The starting design was a helical minibinder of 71 residues, modelled against large ribosomal subunit protein bL21 from Similichlamydia.

Target sequence: MDLAYAVARTGGKQYKFEPGHYVDVELLGAESGQTLELCDVLAIRENGGKLVLGSPFIPGAKVVVRVLGSVAGEKLIFFRYKRRKRCRRRLGHRQKYSRIEVLEIVRG

Starting binder sequence: SEERIYERMKEYLEQNYPNYYIMLVIFEYLMEQKGANMTPEEFFQLLLKFGVDEDIAREAAEAFEKIRAEQ

The two are predicted to dock like this:
């Protein structure tokens, strides 16, 4: 059965994972080139258009990903505006994310 | 119409909660199952079931209520 995308939770947040695309997620602590399996799959969209929801997780489902590296995010700019108006040491507070490539979705 | 409401909710959720894609998926699921009979309370309750913070779930349900009322 062909699968269009999955929604999975990692690092306390939920992301859409499409095979052949990359996603920037909360930093994983894995090295570049490492393959991981994300088991907290909440939903799967089939290529036929059917949407399958878990309760809240789909048993046996996985998203197989490969770590491409880390990237710096822009969320530190929003932190500066929301928390204080004074200047901060922004250079030491860049938020990092793991960029992961979606290899496949396993339904279980 | 239902398509207009869906489009506006999709934009709202993508713009305000990009890290909570499950919320859009849940909304799509309910629209497919219930269409015009879907209520903001049903959306709120299912969001809670999937672990969305209560404050965020309430904001999303209120946005749906407002968007539906405007159409």
């Amino acid at each position: 059965m062909d699968l269009a995308y999955a929604v999975a939770r990692t690092g306390g947040k939920q992301y859409k994972f499409e095979p052949g695309h990359y996603v920037d997620v909360e930093l994983l602590g894995a090295e570049s080139g490492q393959t991981l399996e994300l088991c907290d799959v909440l939903a799967i969209r089939e290529n036929g258009g059917k949407l399958v929801l878990g309760s809240p997780f789909i048993p046996g489902a996985k998203v197989v990903v490969r770590v491409l590296g880390s990237v710096a995010g822009e969320k530190l700019i929003f932190f500066r505006y929301k928390r204080r108006k004074r200047c901060r040491r922004r250079l030491g507070h860049r938020q990092k994310y793991s960029r992961i490539e979606v290899l496949e979705i396993v339904r279980g | 119409s239902e398509e207009r409401i869906y489009e506006r909710m999709k934009e709202y959720l993508e713009q305000n909660y990009p890290n909570y894609y499950i919320m859009l998926v849940i909304f799509e699921y309910l629209m497919e199952q219930k269409g015009a009979n879907m209520t903001p309370e049903e959306f709120f309750q299912l969001l809670l079931k999937f672990g969305v913070d209560e404050d965020i779930a309430r904001e999303a349900a209120e946005a749906f209520e407002k968007i539906r009322a405007e159409q």

The binder laid its second helix across the target's strands. Its Y21, I22, V25 and Y29 made packing contacts, while E28 and E32 formed salt bridges with the target's R45. From the third helix, F50 reached a target strand and the adjoining loop. All structures and effects described here came from comparing computer predictions, and none was measured. Each candidate was made by mutating the best binder so far, called the parent.

The first candidate carried K49->R in the third helix, where the lysine grazed the target's loop residues S55 and P56. It ranked level with the parent. Arginine kept the positive charge and added only a faint contact with the target's G54.

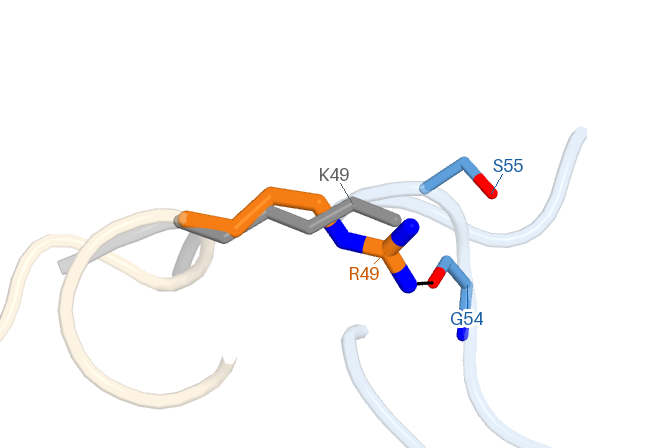
K49->R near the target's G54 and S55, with the old side chain gray, the new one orange and target residues blue. Only one of the repeated predictions is pictured each time, with dashes for its possible hydrogen bonds; the description keeps to bonds found in a majority of the models.

Y29->I replaced a second-helix tyrosine that rested on the target's L53. The modelled interaction got weaker. No reliable pose emerged, so it is only a guess that the shorter, branched isoleucine could not cover the same surface.

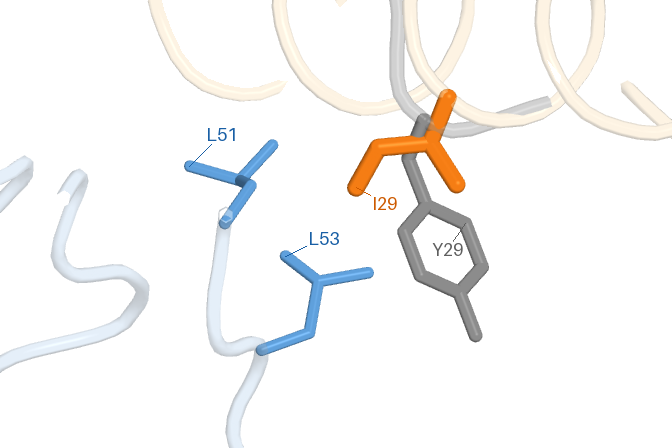
Y29->I beside the target's L51 and L53.

One turn earlier, V25->Q changed a valine lying against the target's L51. This candidate ranked worse. Glutamine hydrogen-bonded to the target's Y5 and leaned on Y5 and V7, and the binder's I22 gained a backbone hydrogen bond to the target's Q14. These gains apparently did not repay putting a polar amide on a hydrophobic patch and leaving L51.

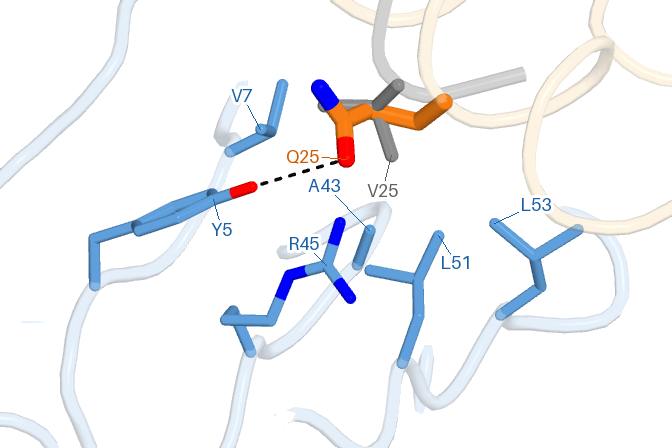
V25->Q with the target's Y5, V7 and L51.

Y21->E removed a second-helix ring that sat on the target's V7 and K16. Predicted binding was essentially unchanged. Glutamate touched K16 but not V7, suggesting that the ring had contributed little.

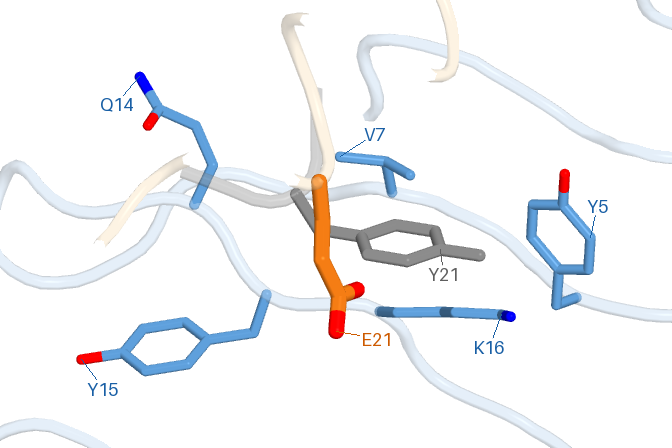
Y21->E near the target's V7 and K16.

In the loop before that helix, N19->K altered an asparagine that just brushed the target's Q14. The ranking held steady. Lysine found no lasting partner, but there had been little to lose.

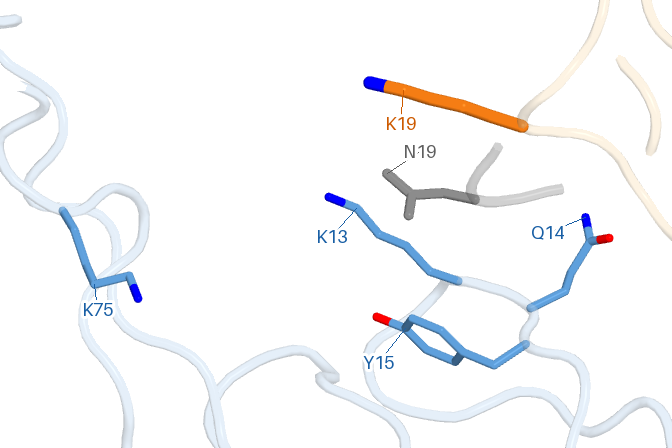
N19->K near the target's K13 and Q14.

The next candidate paired V25->M with F50->L. The valine had touched the target's L51, and the phenylalanine its L42, L53, G54 and P56. Together they were predicted to destabilize the complex. The pose was too uncertain to interpret, and neither mutation could be blamed individually.

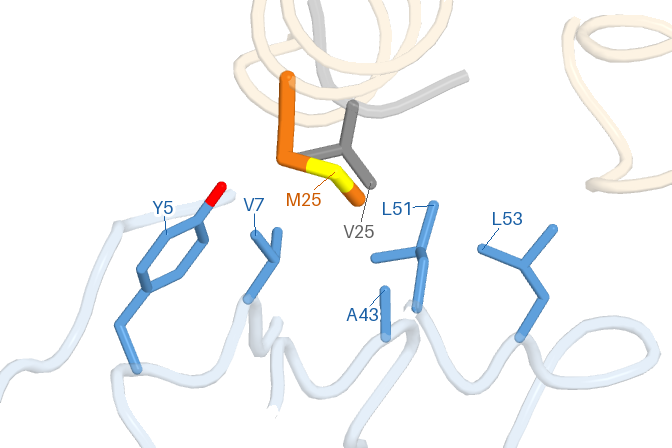
V25->M with the target's Y5, V7 and L51.

E28->A took away a second-helix glutamate that paired with the target's R45. The modelled interaction stayed about as strong. Alanine only skimmed the target's R45 and L51, so the salt bridge seemed dispensable, perhaps because the binder's E32 could still pair with that arginine.

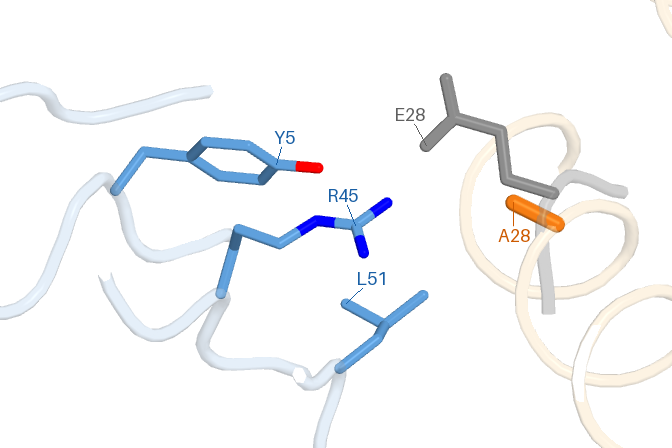
E28->A beside the target's R45 and L51.

Y21->L and I22->H came together, replacing the tyrosine on the target's V7 and K16 and the isoleucine on its Q14 and L42. The pair was predicted to diminish binding. The binder could not be placed with confidence, leaving no contacts to explain why.

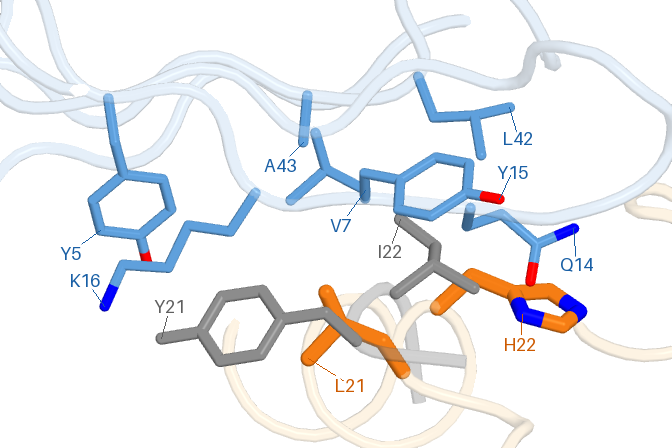
Y21->L and I22->H with the target's V7, Q14, K16 and L42.

Another candidate combined N19->D, at the loop position near the target's Q14, with Y21->R, over its V7 and K16. It ranked alongside the parent. Aspartate formed a salt bridge with the target's K13, and arginine lay along V7, Q14 and K16. Exposed salt bridges often add little, because water already satisfies both charges.

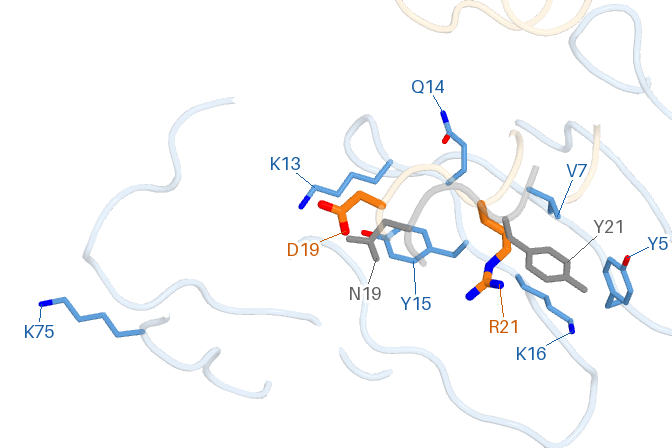
N19->D and Y21->R near the target's K13, Q14 and K16.

K49->N shortened the lysine at the fringe of the target's S55 and P56. Predicted stability hardly moved. Asparagine kept just a glancing contact with P56, suggesting that the positive charge was unnecessary.

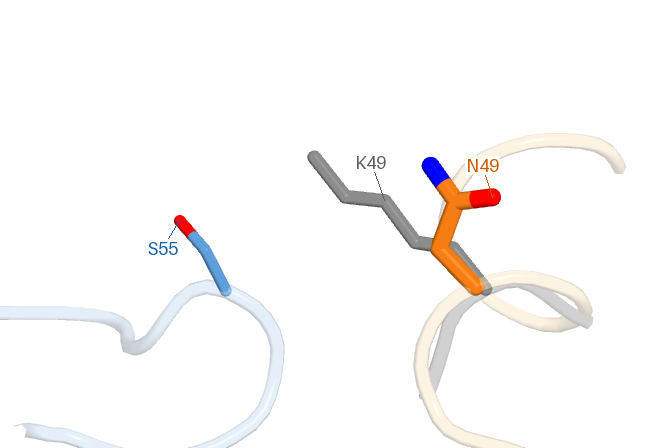
K49->N near the target's S55.

N19->Q lengthened the loop asparagine that brushed the target's Q14. This made no real difference to the ranking. Glutamine touched Q14 just as lightly, as befits a peripheral position.

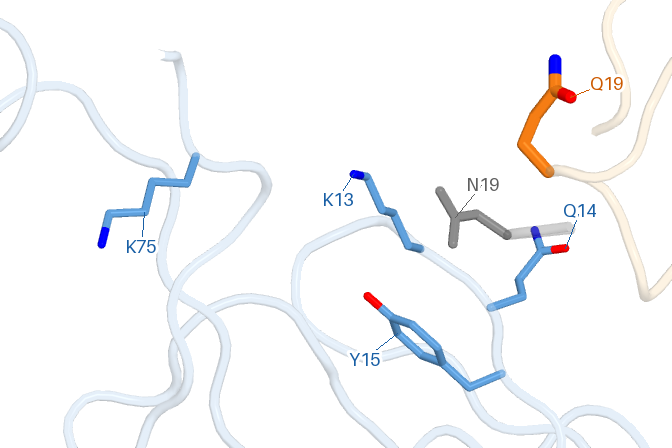
N19->Q near the target's K13 and Q14.

Y21->L was then tried alone, replacing the ring on the target's V7 and K16. The modelled interaction got much stronger, and this candidate became the parent. Leucine kept those contacts and added the target's Y15. Elsewhere, the binder's N19 hydrogen-bonded to the target's Q14, and its I26 and L46 settled onto the target's L53. A compact hydrophobic side chain probably seated the binder better than the bulky tyrosine or the charged alternatives. In hindsight, I22->H was the likely liability in the earlier pair.

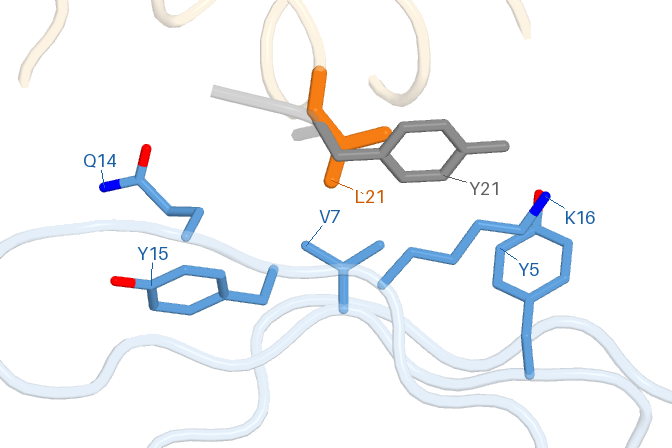
Y21->L with the target's V7, Y15 and K16.

On this parent, K49->N was combined with F50->A. The lysine now rested on the target's S55, and the phenylalanine on its L42, L53 and P56. The pair was predicted to boost binding, and both mutations were carried forward. Alanine only grazed the target from L53 to P56, while N49 made a backbone hydrogen bond to S55. The binder's L21 and I22 gained backbone hydrogen bonds to the target's Q14, and L21 traded its packing on V7 for Q14. The binder's N19 lost its hydrogen bond and E28 its salt bridge. Removing the ring may have let the binder settle differently, although F50->A was never tested alone and K49->N had been neutral only in another parent.

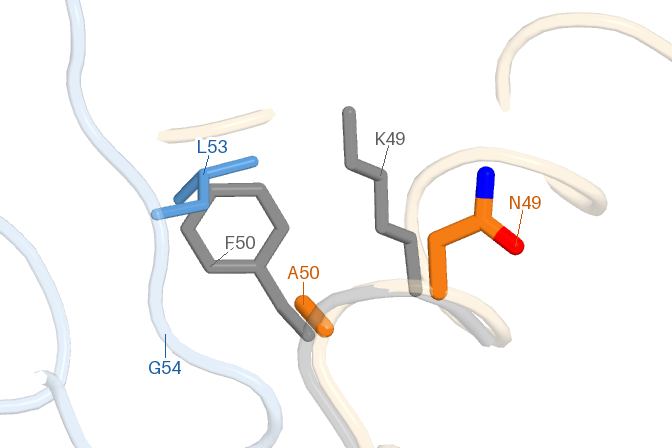
K49->N and F50->A near the target's L53 and G54, with the old binder laid onto the new pose.

A50->Y put a ring in place of the alanine skimming the target's L53 to P56 stretch. It ranked far worse. Tyrosine pressed on the target's L53, G54 and P56 and hydrogen-bonded to the P56 backbone. However, the binder's V25 left the target's V7, L46 left L53, and N49 lost its bond to S55. The ring probably propped the binder away, costing more than its own contacts gained.

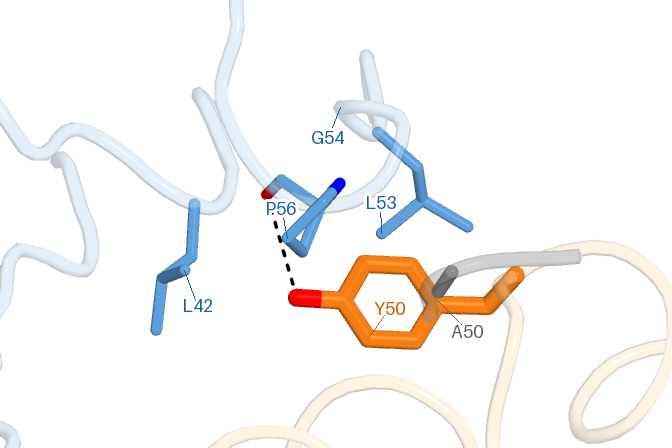
A50->Y with the target's L53, G54 and P56.

The following candidate joined A50->Y, at that same lightly touching alanine, to L30->A, at a second-helix leucine with no stable target contact. The prediction was a less stable complex. A30 stayed clear of the target, and Y50 again bonded to the P56 backbone. The binder's Y29 picked up the target's K50, but the L46 and N49 contacts vanished as before, pointing to tyrosine as the likely cause.

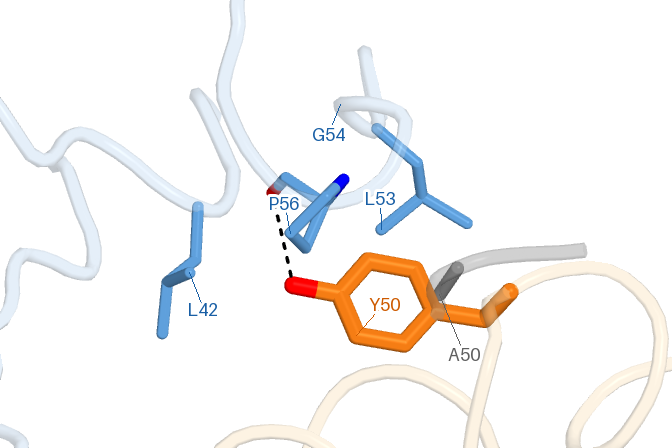
A50->Y beside the target's L42, L53 and P56.

Y20->E changed a loop tyrosine in slight contact with the target's Q14. Modelled binding remained much the same. Glutamate hydrogen-bonded to Q14, but at this edge the bond may simply have replaced one to water.

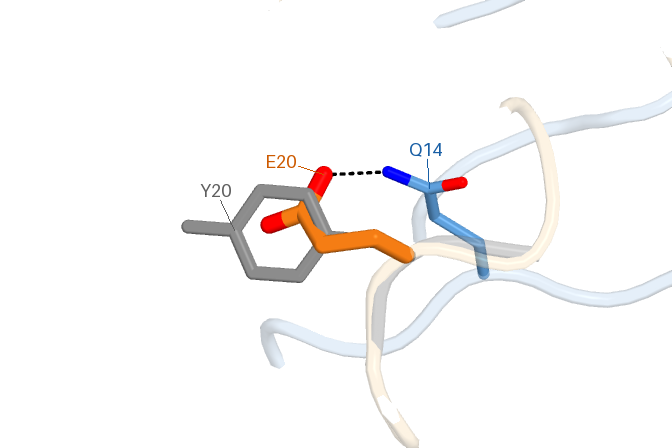
Y20->E beside the target's Q14.

I22->F enlarged the isoleucine that lay on the target's Q14 and L42 and made a backbone hydrogen bond to Q14. It was predicted to diminish binding sharply. Phenylalanine kept the bond and reached the target's L42, A43 and L53. The binder's N19 and Y29 gained contacts with the target's Q14 and K50, respectively, but its V25 lost L51 and its N49 lost the bond to S55. The ring seemed too large to fit without shifting its neighbours.

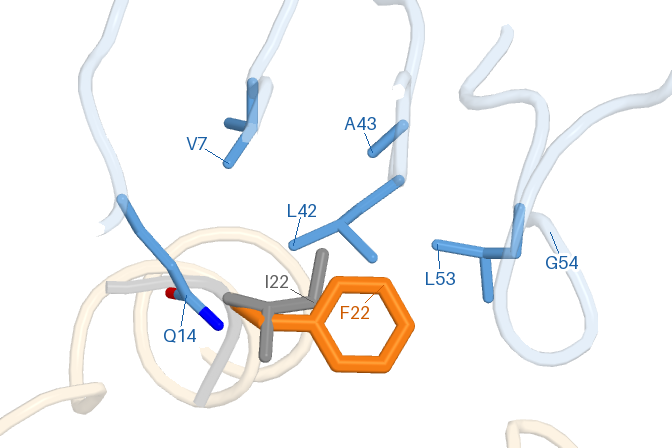
I22->F with the target's Q14, L42, A43 and L53.

I22->M offered a flexible chain in place of the same isoleucine on the target's Q14 and L42. The modelled interaction weakened. Methionine kept the backbone bond and both packing partners and added the target's V7 and A43, so the contacts did not explain the drop. Isoleucine's compact, branched shape may simply have fitted best.

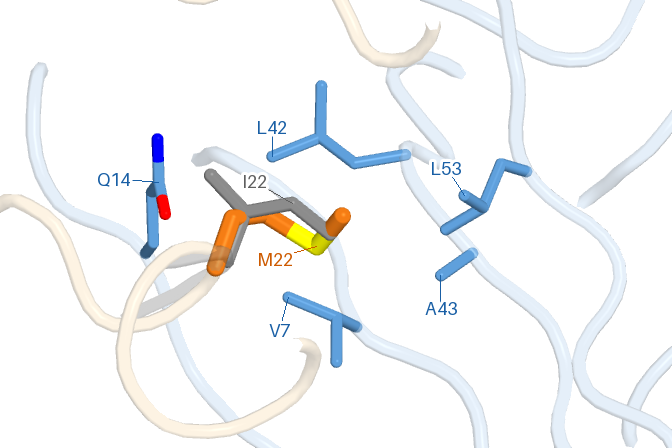
I22->M with the target's V7, Q14, L42 and A43.

The best design overall carried Y21->L, K49->N and F50->A. It ranked far better than the start, and its interface was predicted with confidence.

Final binder sequence: SEERIYERMKEYLEQNYPNYLIMLVIFEYLMEQKGANMTPEEFFQLLLNAGVDEDIAREAAEAFEKIRAEQ

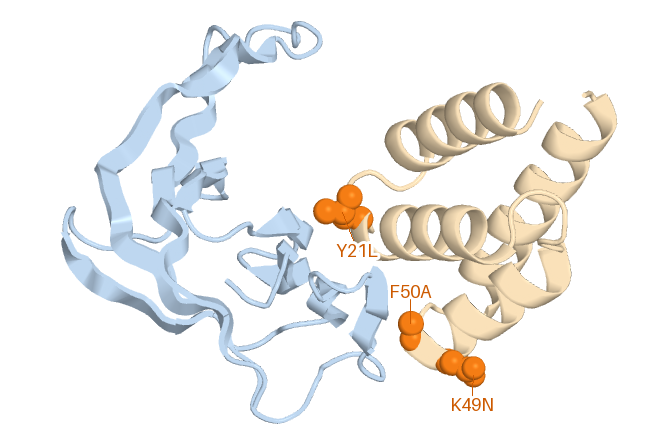
The final complex, with the target pale blue, the binder pale orange and the side chains that differ from the start as orange spheres.

For this target, the predictions favored compact hydrophobic side chains along the binder's second helix. That meant leucine at 21 against the target's Q14, Y15 and K16, isoleucine at 22 against Q14 and L42, and valine at 25 against Y5, V7 and L51. Tyrosine was preferred to isoleucine at 29, where it finally rested on the target's L51. The binder's I26 and L46 covered the target's L53, and its E32 paired with R45, though none of these was mutated. Backbone hydrogen bonds tied binder positions 21 and 22 to the target's Q14, and N49 to its S55, with a small alanine favored beside N49 at position 50.

The predictions argued against tyrosine at 50, a ring or a longer chain at 22, and polar glutamine at 25. Changes at 19, 20 and 28 mattered little. Extra hydrogen bonds and salt bridges did not by themselves improve the ranking, and what the models appeared to favor was side chains that let both helices sit against the target together.